# Antibody edits at the helical face of an acyl carrier protein

The target was an acyl carrier protein from Alphaproteobacteria, a member of a family of small proteins that carry growing fatty acid chains. Its site spanned neighboring helices and a loop, with hydrophobic side chains set among acidic ones.

Target sequence: MNDITAEVRDIIVFHLGVPEAKITHDARFKDDLGADSLDLVEIVMTCEERFDLEIPTKAAVTLATVGDVVRYIETRQAEPAAPAKSVAVRRPRLSFG

The binder was an antibody Fv, with residues numbered sequentially along each chain.

Starting heavy and light chains: VH: DVQLQESGPSLVKPSQTLSLTCSVTGDSVGNNLWSWIRKFPGNRLEYMGYVRPDGSAYYNPSLKSRISITRDTSKNQYYLDLNSVTTEDTATYYCANSNLQYWGQGTLVTVSA VL: DIVLTQSPATLSVTPGNSVSLSCRASQSVNTILHWYQQKSHESPRLLIKAASVLMSGIPSRFSGSGSGTDFTLSINSVETEDFGMYFCQQPISLPLTFGGGTKLEIK

Modelled complex:
Amino acid sequence: MNDITAEVRDIIVFHLGVPEAKITHDARFKDDLGADSLDLVEIVMTCEERFDLEIPTKAAVTLATVGDVVRYIETRQAEPAAPAKSVAVRRPRLSFG
Amino acid sequence: DVQLQESGPSLVKPSQTLSLTCSVTGDSVGNNLWSWIRKFPGNRLEYMGYVRPDGSAYYNPSLKSRISITRDTSKNQYYLDLNSVTTEDTATYYCANSNLQYWGQGTLVTVSA
Amino acid sequence: DIVLTQSPATLSVTPGNSVSLSCRASQSVNTILHWYQQKSHESPRLLIKAASVLMSGIPSRFSGSGSGTDFTLSINSVETEDFGMYFCQQPISLPLTFGGGTKLEIK
């Protein structure tokens, strides 16, 4: 179990009080773990704080399972940091629209 | 529902280790995060830390390396050890569940020579 | 650490009157702020979770409001049993932190 999965599990146990054994990758927050919408907000905000990342409301509504949250965090942490080389001259582009 | 009860000495001498036990009924210590909180004279509350189901813990940085929180799932108990105490550690100590909904009754520990 | 600043430190009130207690957070906690009551010789009791959700068994004269950084606990028509300490608490950042408290006392 990687550090992200372990930490997400802690956050869920902390906020929901459910047995750790129920917190499987496929567990659904509402149907399997008994979370209501306020619980999910608390869990998402805690993840943002603990992992120093943003989970916009649009993304948050797609996170139905524990695995969804872990995958989101893993994806965000695997992205390259905003590079210092972005100080390179701006590139004027007609964005694809 | 969940019940918690603190036990341990009410008087500890400076430089000694303060050791407390929390006995839990209505839930398993192996299921949850379990917290210690203390209240100083003057009503300031300080969150001390928690122990995880796997036995590892989180500690408030303000307590540095003086604190240890452990658990024994076979006894359904968890513990606070606070090393090298001074009179400034005099407080009422509470155990609580993770979301701080269920609290023990609290135990006053006085640190005095 | 997220600092929670409560005001006033002491609030004197005649039973039957209404009061409001303030809690201000050093950074946004959205609506995720809890209120506790602690009477003499008792452990803290959770009154309101998530700024405004009244816990089961708490009298309806208690209510909460606010979001972001500014939060209010209101007690409509204070009763003698309401005197004691009130604390706000944030659960999203470690370490968990409490406000310094407001003492509600008889005028």

All structures, and all verdicts on whether an edit strengthened, weakened or maintained binding, came from computation rather than measurement. Each mutant was compared with the parent sequence, meaning the best design up to that point.

## Heavy CDR1 and the edge of the light chain

The first mutant carried serine in place of heavy Asn31 and leucine in place of light Ile92, a pair predicted to be harmless but no improvement. Asn31, in heavy CDR1, had rested against target Pro19, whereas serine formed a backbone-to-backbone hydrogen bond with target Glu20. In light CDR3, leucine turned a glancing contact into packing on target Thr46 and Glu49, and its backbone bonded to target Arg50. Heavy Ser98 lost its contact with target Phe14, which may have offset these gains. The parent sequence was retained.

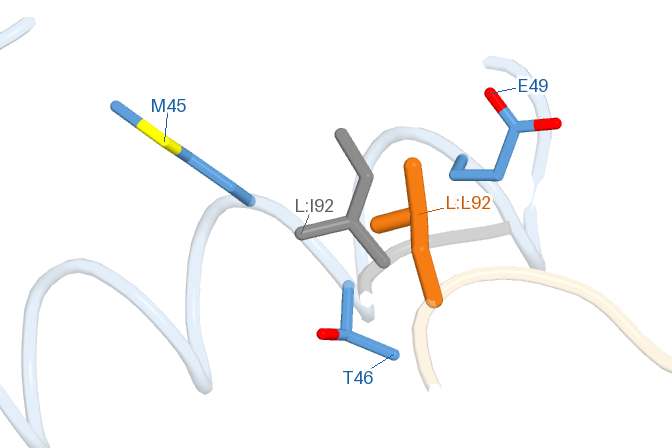
Leucine in place of light Ile92 near target Met45, Thr46 and Glu49, with the old side chain gray, the new one orange and target residues blue. These views use one predicted model apiece and draw its polar contacts as dashes; the description keeps to bonds found in a majority of the models.

Isoleucine in place of heavy Leu33, with arginine in place of heavy Tyr50, was predicted to destabilize the complex severely. Leu33 had packed on the target's hydrophobic pair, Val13 and Phe14, while Tyr50 in CDR2 had grazed target Asp10. The mutant could not be placed reliably on the target. Branching nearer the backbone may have spoiled the fit at position 33, or arginine may have crowded it.

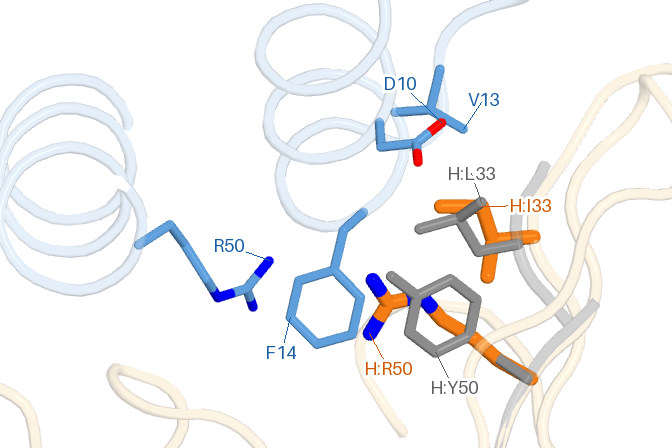
Isoleucine at heavy 33 and arginine at heavy 50, laid onto the parent's pose near target Asp10, Val13, Phe14 and Arg50.

A mutant with phenylalanine in place of heavy Leu33 and leucine in place of light Ile92 was a poorer predicted binder. The ring kept the contacts with target Val13 and Phe14 and added Asp10, and light Leu92 again packed on target Thr46 and Glu49. Heavy Ser98 again left target Phe14. Because Leu92 had already appeared in a harmless pair, the bulkier ring was the likelier liability, despite its wider reach.

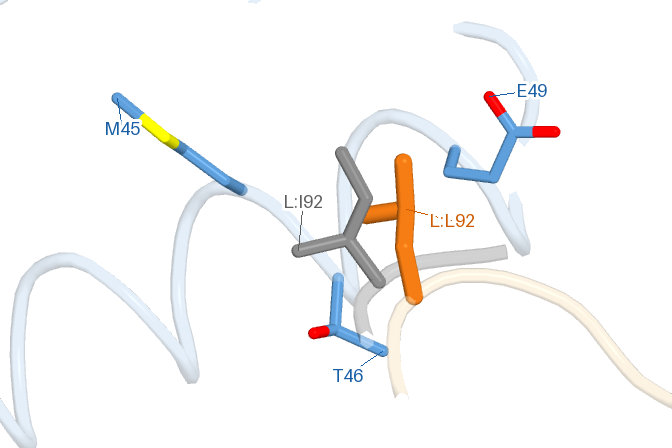
Leucine in place of light Ile92 beside target Met45, Thr46 and Glu49.

Serine in place of heavy Asn31, this time with tyrosine in place of light Asn30, left predicted binding essentially unchanged. Serine again traded target Pro19 for the backbone bond to Glu20. In light CDR1, tyrosine lay on target Met45 as asparagine had, so its larger surface found no new partner, and light Ser93 stopped packing on target Glu49. Neither edit was carried forward.

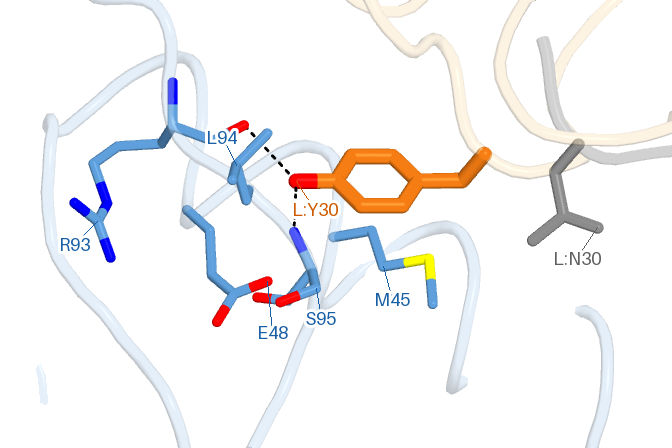
Tyrosine in place of light Asn30, shown with the target's Met45, Glu48, Arg93, Leu94 and Ser95.

## The helical surface from target Leu38 to Arg50

Aspartate in place of light Ala50 and lysine in place of light Ile92 were together predicted to be very harmful. Ala50, in CDR2, had packed on target Leu38, and Ile92 had lain loosely beside target Met45, Thr46, Glu49 and Arg50. No dependable pose emerged. A carboxylate would be a poor partner for leucine on an already acidic surface, although lysine could also have contributed.

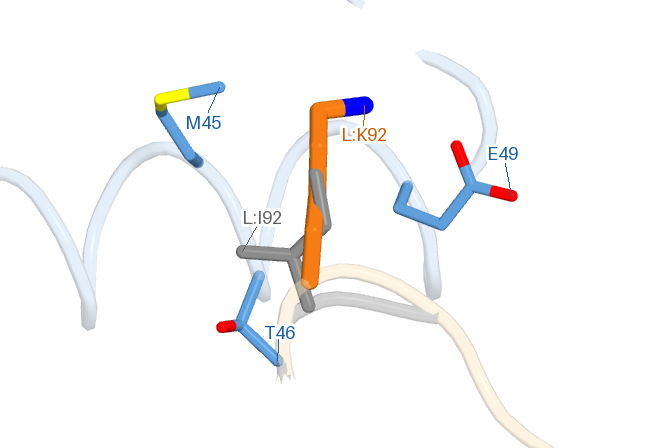
Lysine in place of light Ile92, laid onto the parent's pose near target Met45, Thr46 and Glu49.

Tryptophan in place of light Val29, combined with asparagine in place of light Ile92, gave a far poorer predicted binder. Both original residues had only brushed the target around Met45, and the mutant's position was uncertain, so contacts offered little explanation. Valine at this point in CDR1 commonly faces inward to support the loop, where tryptophan might not have fitted.

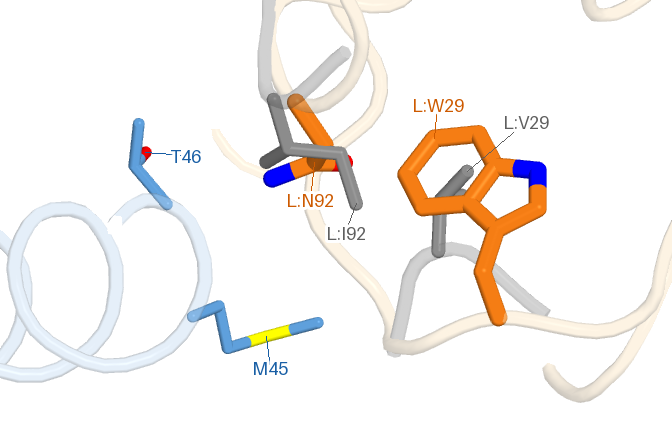
Asparagine at light 92 and tryptophan at light 29, laid onto the parent's pose near target Met45 and Thr46.

The next mutant had threonine in place of heavy Leu33 and asparagine in place of light Leu94, and it was predicted to destabilize the complex greatly. The heavy-chain leucine had covered target Val13 and Phe14, and the light-chain one had lain against target Arg50, whose long side chain offers nonpolar surface. Shorter, polar replacements plausibly weakened both patches, and no convincing complex was modelled.

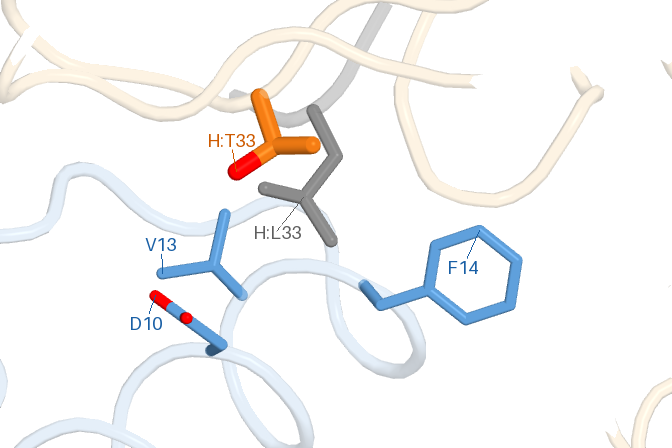
Threonine in place of heavy Leu33 with target Asp10, Val13 and Phe14.

With valine in place of light Ala50 and phenylalanine in place of light Leu94, the Fv was a much poorer predicted binder. These edits kept the residues facing target Leu38 and Arg50 hydrophobic but enlarged them, and the binding geometry could not be established. Shape may therefore have mattered as well as hydrophobicity at one or both positions.

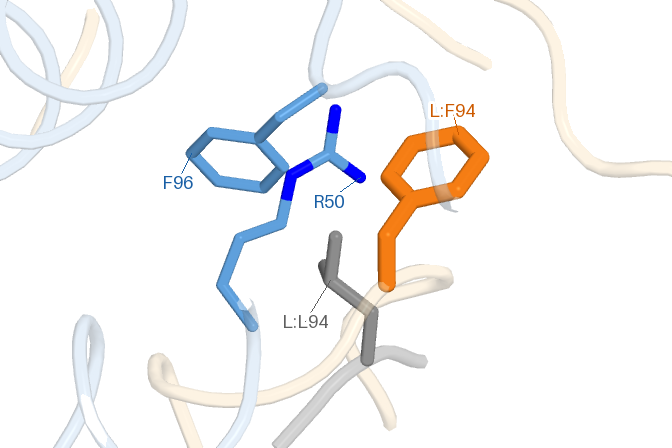
Phenylalanine in place of light Leu94 with the target's Arg50 and Phe96.

## The loops around target Phe14 and His15

Serine in place of heavy Asn31, paired with leucine in place of light Pro91, was predicted to stabilize the complex. Proline, in light CDR3, had scarcely reached target Phe14 and His15. Leucine packed on both, and its backbone formed a hydrogen bond with target Arg50. Heavy Ser31 made its familiar backbone bond to target Glu20, while heavy Ser98 lost Phe14. Since two earlier mutants containing Ser31 had been neutral, better filling of the space at light 91 was the likelier source of the gain. Both edits entered the parent sequence.

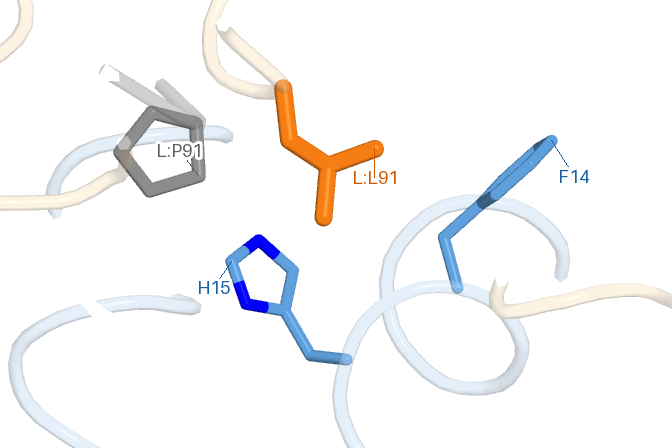
Leucine in place of light Pro91 beside target Phe14 and His15.

Arginine in place of heavy Ser35, together with phenylalanine in place of light Leu91, was predicted to be strongly harmful. Ser35 had been at the margin of target Phe14, and Leu91 had packed on that ring and on His15. The mutant had no trustworthy pose. Two larger side chains may have overfilled this region, with arginine also bringing a charge that is costly to bury.

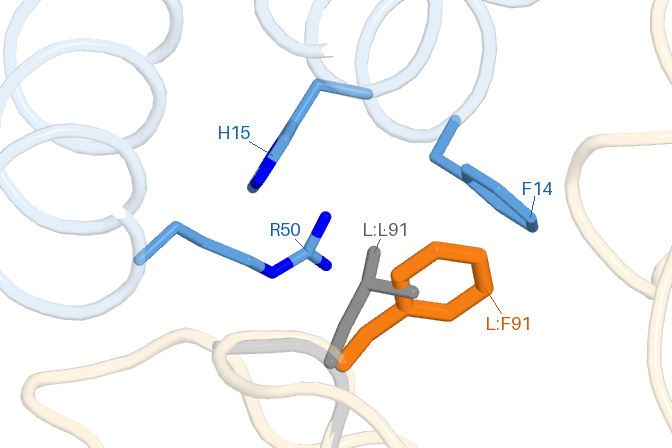
Phenylalanine in place of light Leu91, laid onto the parent's pose near target Phe14, His15 and Arg50.

Lysine in place of heavy Asn99 and asparagine in place of light Ile32 yielded a poorer predicted binder. In heavy CDR3, lysine replaced faint contacts with packing on target Leu16 and Gly17. Light Ile32 had packed on target His15 and Glu42, whereas asparagine kept the Glu42 packing and hydrogen-bonded to His15, Glu42 and Thr46. These added contacts did not explain the decline. One possibility was that the new bonds failed to repay the cost of removing water from polar groups.

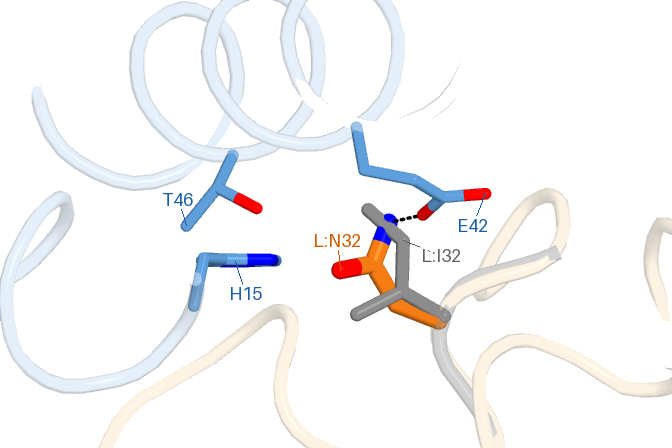
Asparagine in place of light Ile32 near target His15, Glu42 and Thr46, with the parent laid onto the mutant's pose.

A severe destabilization was predicted for glutamate in place of heavy Arg52 with proline in place of light Leu91. Arg52, in CDR2, had formed a salt bridge with target Asp10, so glutamate would have replaced attraction with repulsion. Proline removed the side chain that had packed on target Phe14 and His15. No reliable pose was found, and because the starting design had accommodated proline, the charge reversal was the stronger suspect.

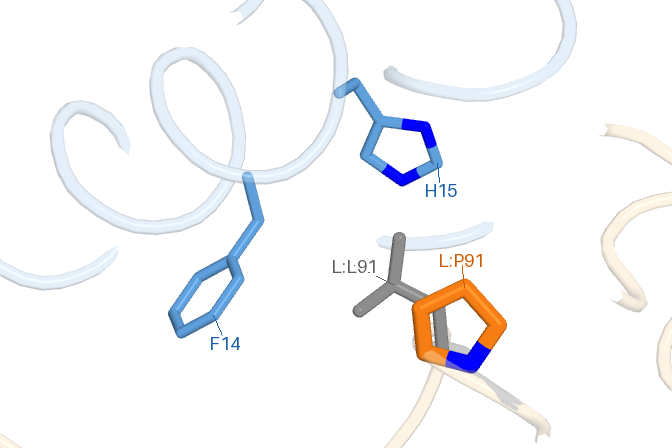
Proline in place of light Leu91, laid onto the parent's pose near target Phe14 and His15.

Histidine in place of heavy Asp54 and methionine in place of heavy Ser98 also made a far poorer predicted binder. Asp54, in CDR2, had no persistent target contact, while Ser98 in CDR3 sat against target Val13. The mutant's placement was unresolved. Methionine may have been too long for the space, though an indirect effect of histidine on its loop could not be excluded.

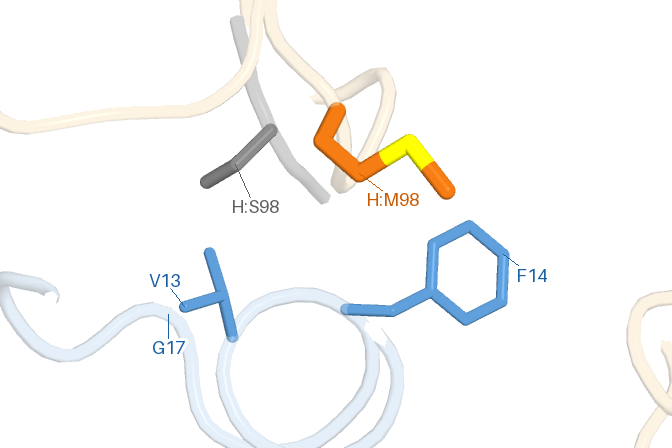
Methionine in place of heavy Ser98 with target Val13, Phe14 and Gly17.

## Target Glu20 and the center of the site

A mutant with serine in place of heavy Pro53 and glutamine in place of light Leu91 was a better predicted binder. Proline, in heavy CDR2, had simply packed on target Glu20. Serine, which has both a backbone NH and a hydroxyl to offer, hydrogen-bonded to it through backbone and side chain. Glutamine gave up the packing on target His15 but kept that on Phe14 and the backbone bond to Arg50, and it added a bond to the Phe14 backbone. Heavy Ser31 also gained a backbone bond with target Ala21. Either edit could have driven the improvement, and both joined the parent sequence.

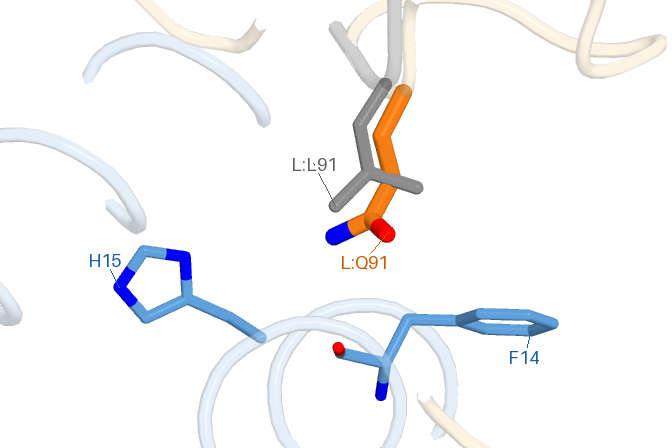
Glutamine in place of light Leu91 beside target Phe14 and His15.

Glycine in place of heavy Ser53 with tyrosine in place of light Gln91 was predicted to be harmful. Glycine preserved the backbone bond to target Glu20 but had no hydroxyl for the side-chain bond. Tyrosine kept the backbone bond to target Arg50 and packed on His15, losing both the packing and the hydrogen bond at Phe14. Heavy Ser98 gained contact with target Val13, which apparently did not compensate.

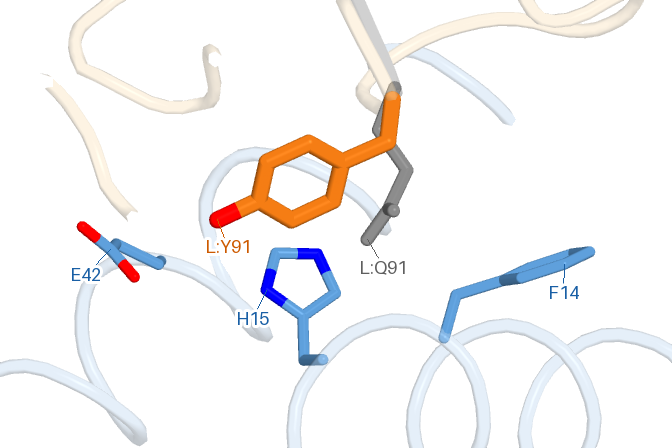
Tyrosine in place of light Gln91 with target Phe14, His15 and Glu42.

Lysine in place of heavy Ser31 and tryptophan in place of light Leu96 were predicted to destabilize the complex greatly. Lysine retained the backbone bond with target Ala21 but lost the one with Glu20. Tryptophan, in light CDR3, packed on target Phe14 as leucine had, yet neighboring light Gln91 lost its contacts with both Phe14 and Arg50. The large ring may have displaced the glutamine, although its effect was not separated from that of lysine.

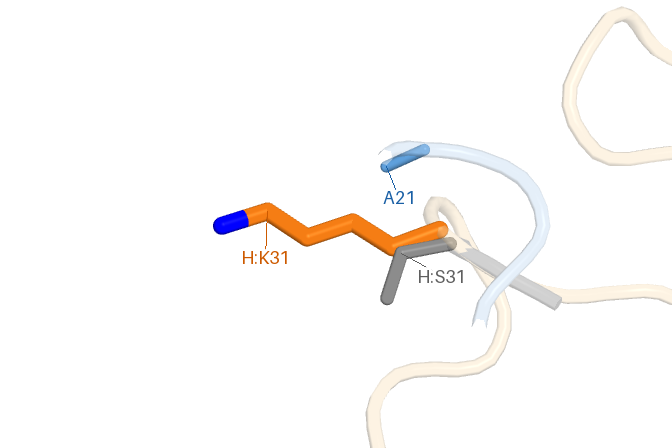
Lysine in place of heavy Ser31 beside target Ala21.

## The assembled interface

The best design carried serine in place of heavy Asn31, serine in place of heavy Pro53 and glutamine in place of light Pro91. It was a far better predicted binder than the starting Fv, and its interface was modelled with confidence.

Final heavy and light chains: VH: DVQLQESGPSLVKPSQTLSLTCSVTGDSVGSNLWSWIRKFPGNRLEYMGYVRSDGSAYYNPSLKSRISITRDTSKNQYYLDLNSVTTEDTATYYCANSNLQYWGQGTLVTVSA VL: DIVLTQSPATLSVTPGNSVSLSCRASQSVNTILHWYQQKSHESPRLLIKAASVLMSGIPSRFSGSGSGTDFTLSINSVETEDFGMYFCQQQISLPLTFGGGTKLEIK

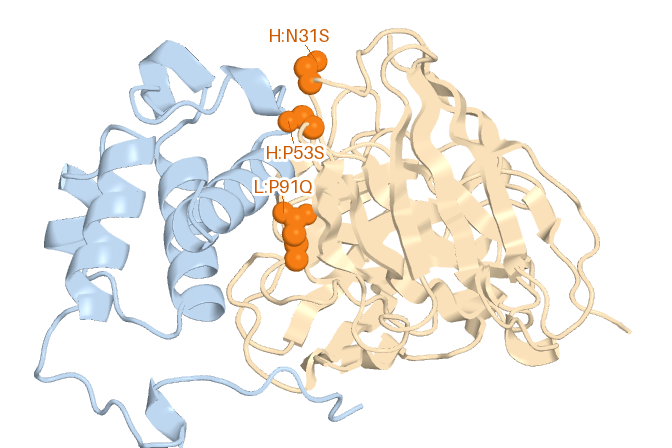
The whole final complex, with the target pale blue, the binder pale orange and side chains that differ from the start shown as orange spheres.

Because edits came in pairs, preferences at single positions remained inferences. The predictions favored enclosing target Phe14 with moderately sized side chains: leucines at heavy 33 and light 96, and at light 91 a leucine or, in the best design, a glutamine able to both pack and bond to the target backbone. Heavy Tyr50 and Asn99 completed this enclosure. They also favored keeping the positive heavy Arg52 opposite target Asp10, and small polar residues at heavy 31 and 53 for hydrogen bonds around target Glu20 and Ala21. Along the light chain, the favored design retained Ile32 against target Glu42, Ile92 against Thr46 and Glu49, Leu94 against Arg50, and a small alanine at position 50.

The predictions argued against aromatic rings at heavy 33 and light 91 or 96, long side chains at heavy 35 or 98, a negative charge facing target Asp10, and polar replacements for the aliphatic residues at heavy 33 and light 32, 50, 92 or 94. They favored a close fit around target Phe14, flanked by well-placed hydrogen bonds, over added bulk.